# Varying an antibody Fv against a phage tail assembly protein

The target was a phage tail assembly protein, or possibly one domain of it. Its site was a mostly helical surface, where acidic side chains lay among hydrophobic patches beside a short loop.

Target: MDTVTVKLNYPTAFDGVVRDSLTLRRPKVRDMRAAQKVAAGDEDGQELALFAALAEVAPSDLEGMDLDDYHRLQDAYFRFRTPRKDQPADAQKAGEAPADRASDVAA

Starting Fv: VH: QVQLVQSGAEVKKPGSSVKVSCKASGGDFERLNISWVRQAPGQGLEYLGYIGLLFDDIRYNQKFKGRVTITADKSTSTAYMELSSLRSEDTAVYYCARISGSYGSRDRKAYWGQGTMVTVSS VL: DVVMTQSPLSLPVTLGQPASISCRSSQSLVRSNGDTELYWFQQRPGQSPRRLIYKVSNRDSGVPDRFSGSGSGTDFTLKISRVEAEDVGVYYCMQLLALPFTFGQGTKLEIK

Every structure and effect described here came from structure prediction, and binding was never measured. Antibody residues are marked VH or VL, and unmarked residues belong to the target. Numbering runs sequentially along each chain, without an antibody scheme. Each mutant was made from the running best, initially the starting Fv, and compared with it.

## CDR-H3 and the helix around Y70

The first mutant combined VH Y103G and VH R106S. The tyrosine had rested against D44 and Y70, with a backbone hydrogen bond to D44, while the arginine had lain along H71 and formed a salt bridge with D75. The result was a predicted loss. The mutant could not be placed reliably on the target, so the removal of these two large side chains' contacts was only a plausible explanation.

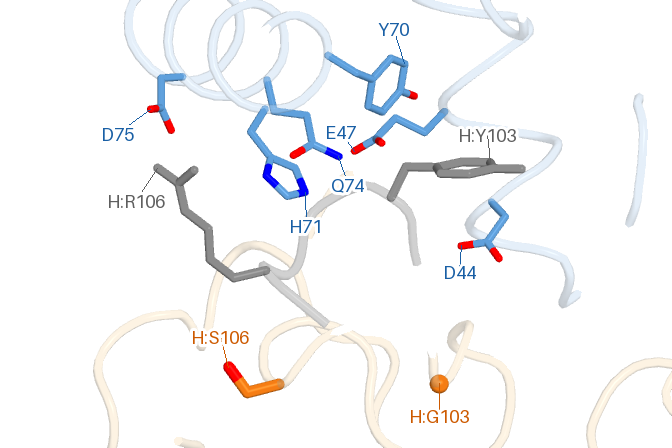
VH Y103G and VH R106S are overlaid on the starting pose near D44, Y70, H71 and D75, with old side chains gray, new ones orange and target residues blue. The close-ups each come from a single predicted structure, whose polar contacts are dashed; the description keeps to bonds found in a majority of the models.

VH G104F replaced a glycine that had only grazed E47 and Q74. It brought a predicted gain and became the running best. In a shifted pose, the ring settled against D44, L48 and Y70, and the backbone hydrogen-bonded to H71, while VH R59 reached Q36 and A40. The ring probably covered nonpolar surface that glycine had left open.

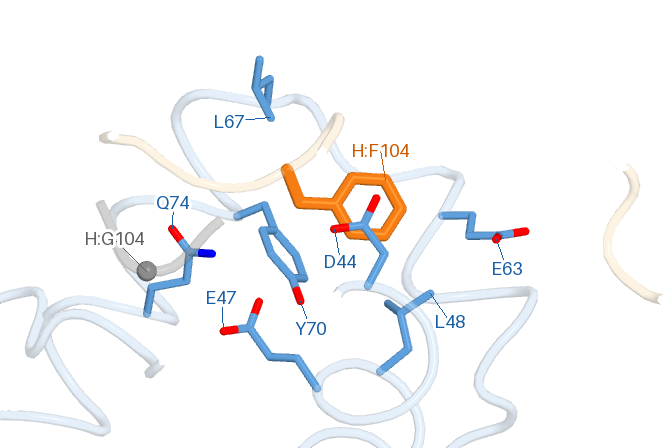
VH G104F is shown among D44, L48 and Y70, with the earlier Fv overlaid on the new pose.

Next door, VH S105Y enlarged a serine that now lay at the fringe of E43, H71 and Q74. A predicted loss followed, and the serine stayed. Tyrosine made only glancing contacts, while the pose moved and both VH R59 and VH S100 lost hydrogen bonds. Its bulk seemed to disturb the fit without adding anything.

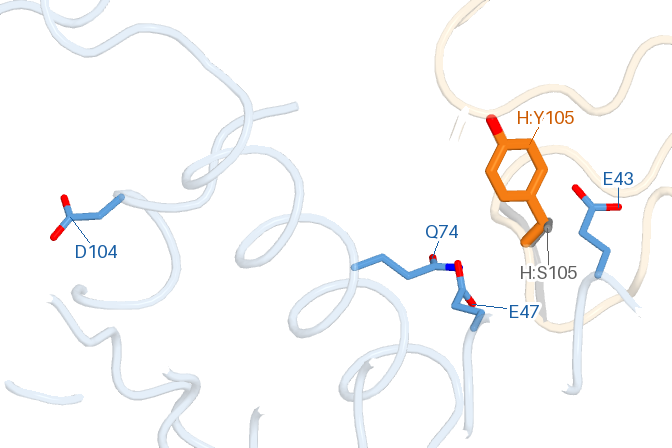
VH S105Y is shown near E43, E47 and Q74.

## The hydrophobic patches and the acidic stretch between them

VH F55L and VH F104Y were made together. The first phenylalanine, in CDR-H2, had touched M32, A35, Q46, E47 and L50, and the second had touched D44, L48 and Y70. The pair gave a predicted gain, and both were carried forward. As the pose shifted, leucine sat against M32, A35, Q36 and Q46, and tyrosine kept the ring contacts while adding a hydrogen bond to E63. Either an easier fit or the new bond could have helped; this mutant alone could not separate them.

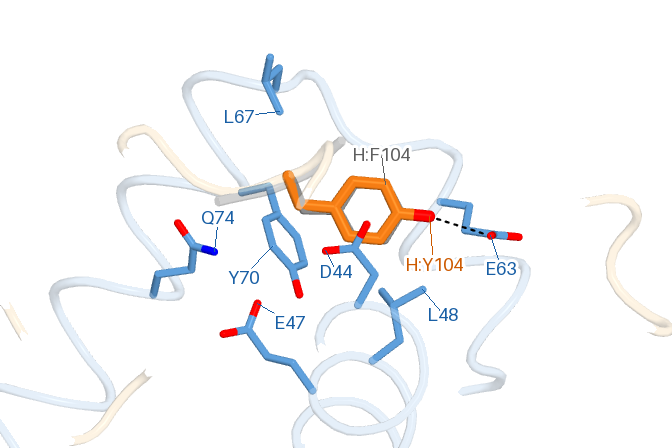
VH F104Y is shown with D44, L48, E63 and Y70.

The next mutant carried VH N33D in CDR-H1 and VL K55N in CDR-L2. The asparagine had leaned on E43 and bonded to it through its backbone, and the lysine had just brushed D44. This was a predicted loss. Aspartate kept those contacts but put a negative charge beside E43, and VL N55 made no lasting contact. Both substitutions made the Fv more negative, which probably suited this acidic stretch poorly.

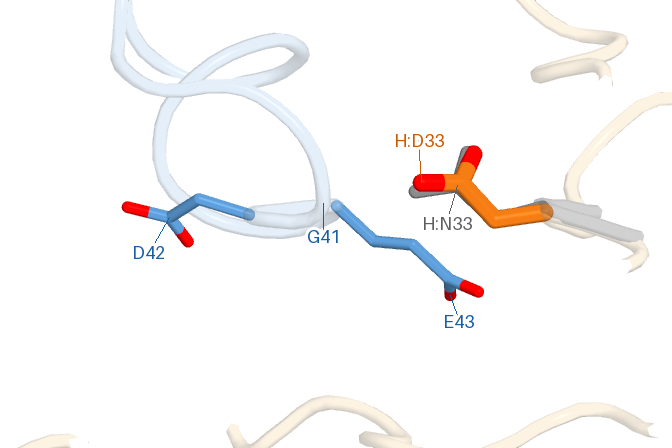
VH N33D is shown beside G41, D42 and E43.

VH L55Y and VH R59M changed the leucine lying against M32, A35, Q36 and Q46, and an arginine hydrogen-bonded to the Q36 backbone. The predicted loss was large. Tyrosine reached E47 and L50 but gave up A35 and Q36, and methionine scarcely met Q36. Losing both hydrogen bonds to Q36 may have loosened the loop.

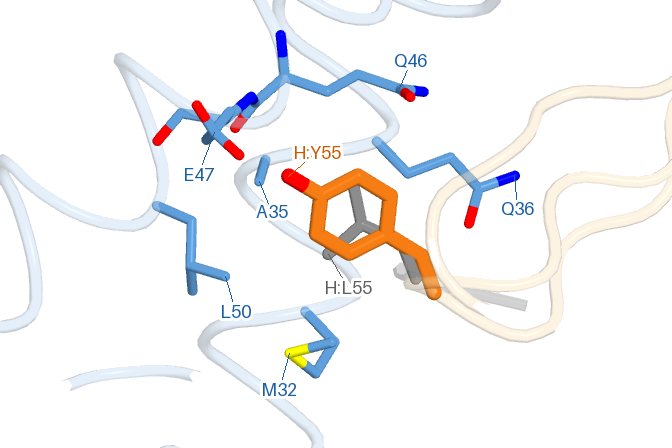
VH L55Y is shown among M32, Q36, E47 and L50.

VH R98K altered the salt-bridge partner of E43, and VL F101D accompanied it, replacing a CDR-L3 ring that had covered G41. Together they produced a large predicted loss. No dependable pose emerged. Lysine may have matched the geometry of arginine poorly, or aspartate may have been unwelcome near the acidic loop.

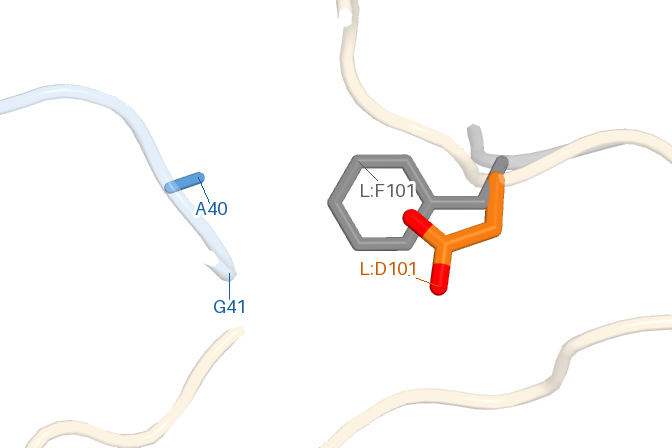
VL F101D is overlaid on the earlier pose beside A40 and G41.

VH R31I was paired with VH L55Y. The CDR-H1 arginine had bridged to D75 and rested on F78, while the leucine had occupied the patch around M32. Here too the outcome was a large predicted loss. Isoleucine found no stable partner, and tyrosine, in a shifted pose, hydrogen-bonded to E47 and kept the backbone bond to Q36. The missing salt bridge, the bulkier ring or both could have been responsible.

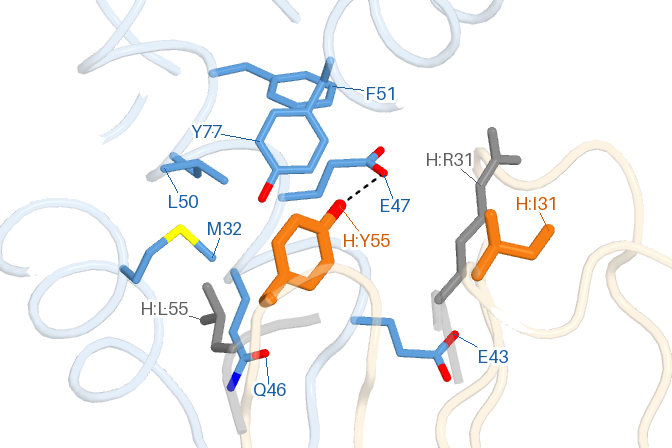
VH R31I and VH L55Y are shown with M32, Q46, E47, L50 and Y77.

VH L32D and VH L55F replaced two leucines, one marginally in contact with E43 and the other on the M32 patch. A large predicted loss resulted. Phenylalanine added contacts with E47 and L50, but aspartate held nothing steadily, and E43 lost its bonds to VH N33 and VH R98. The new charge may have unsettled the residues around E43, although its effect was not isolated.

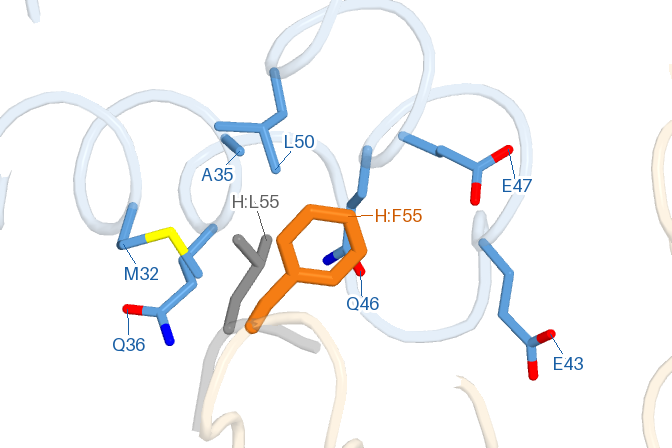
VH L55F is shown with M32, Q36, E43, E47 and L50.

Another mutant joined VH L55F, on the same patch, to VH R106P, at the arginine that had engaged H71 and D75. It also showed a large predicted loss. Phenylalanine added L50 and proline still touched H71, but the D75 salt bridge disappeared, as did the bond from VH Y104 to E63. Lost charge pairing, a constrained backbone and the larger ring were all possible causes.

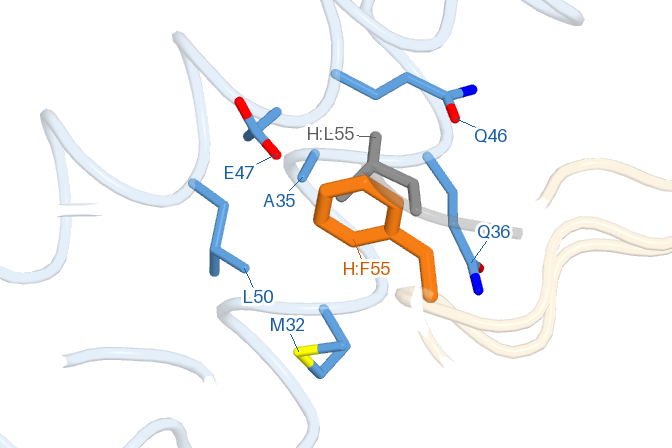
VH L55F is shown among M32, A35, Q36, Q46 and L50.

VH Y104F removed the hydroxyl that had bonded to E63. The prediction was essentially unchanged, and the running best kept its tyrosine. Phenylalanine preserved the contacts with D44, L48, Y70 and H71, so the ring appeared to matter more than the hydroxyl. This also pointed to VH F55L as the likelier source of the earlier paired gain.

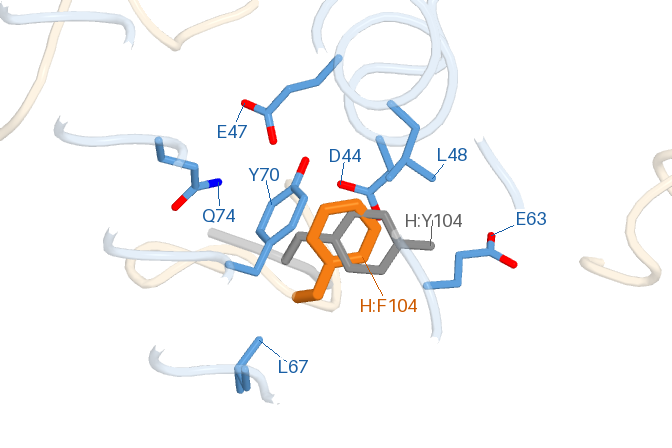
VH Y104F is shown near L48, E63 and Y70.

## CDR-H2 and CDR-H3 around R81, D44 and Q46

VH L54M exchanged a leucine that had nestled against E47, L50 and F78. A predicted gain made this mutant the running best. Methionine touched E47, Y77 and F78, with backbone hydrogen bonds to Y77 and R81. The pose shifted, and VH D56 gained a salt bridge to R81 and a backbone bond to Q36, while VH L55 traded its packing against M32 and Q36 for L50. The flexible, unbranched side chain may have let the loop settle more comfortably.

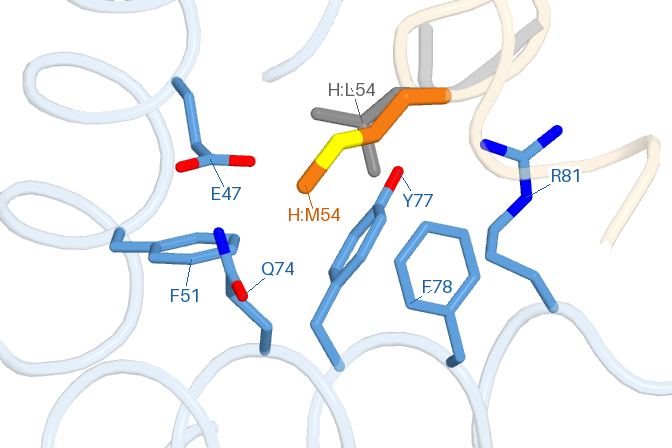
VH L54M is shown near E47, Y77, F78 and R81, with the earlier Fv overlaid on the new pose.

In CDR-H3, VH G101S came with VH Y103K. The glycine had skimmed E43, and the tyrosine by now held only a backbone bond to D44. The pair yielded a predicted gain and was kept. Serine lightly touched D44 and lysine retained the backbone bond; elsewhere, VH D57 met Q46 and VL R31 bonded to the G41 backbone. The direct contacts explained little, though added positive charge plausibly suited the acidic surroundings.

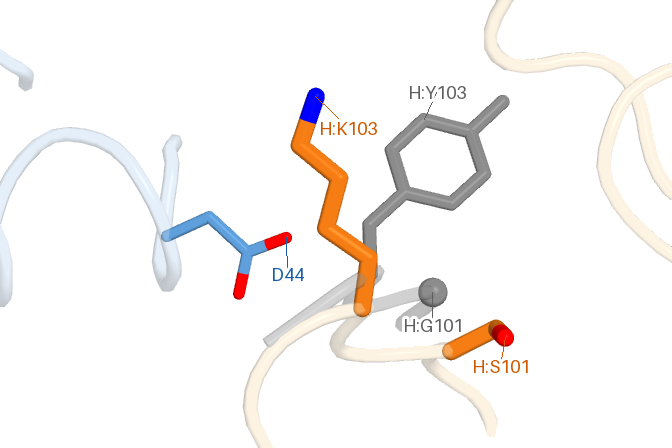
VH G101S and VH Y103K are shown beside D44.

VH D57A shortened an aspartate that had touched Q36 and Q46 and hydrogen-bonded to the latter. It led to a predicted loss and was dropped. Alanine kept only Q36, suggesting that the polar contact with Q46 was worth more than the contacts gained elsewhere.

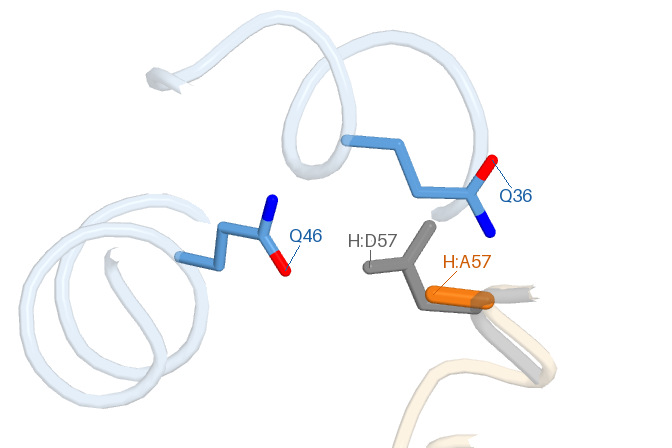
VH D57A is shown with Q36 and Q46.

## The whole interface

The best design overall carried L54M, F55L, G101S, Y103K and G104Y, all in VH. It showed a large predicted gain over the start, with a confidently modelled interface.

Final Fv: VH: QVQLVQSGAEVKKPGSSVKVSCKASGGDFERLNISWVRQAPGQGLEYLGYIGLMLDDIRYNQKFKGRVTITADKSTSTAYMELSSLRSEDTAVYYCARISSSKYSRDRKAYWGQGTMVTVSS VL: DVVMTQSPLSLPVTLGQPASISCRSSQSLVRSNGDTELYWFQQRPGQSPRRLIYKVSNRDSGVPDRFSGSGSGTDFTLKISRVEAEDVGVYYCMQLLALPFTFGQGTKLEIK

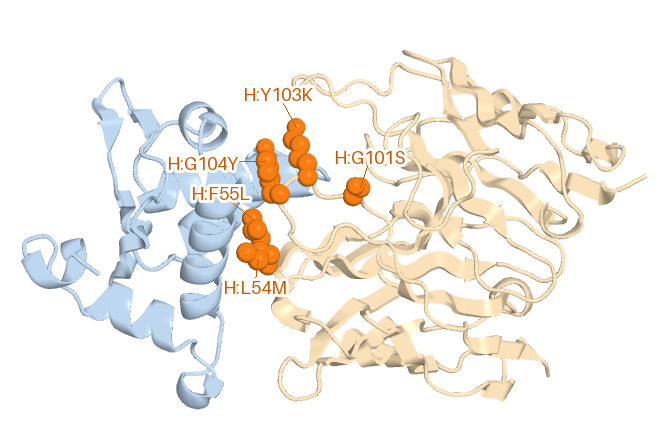
The final complex is shown with the target pale blue, the Fv pale orange and side chains that differ from the start as orange spheres.

The predictions favored an aromatic ring at VH 104 against L48 and Y70, with or without a hydroxyl. In CDR-H2 they favored methionine at VH 54, a hydrogen-bonding aspartate at VH 57 and, less directly, leucine over an aromatic ring at VH 55.

Paired substitutions, whose separate effects remained uncertain, supported keeping arginines at VH 31 and VH 106 for D75, VH 98 for E43 and VH 59 for Q36. They likewise supported a ring at VL 101 over G41, and serine at VH 101 together with lysine at VH 103. The changes to avoid, by these predictions, were added bulk at VH 105, broken salt bridges and new negative charge facing D42, E43 and D44.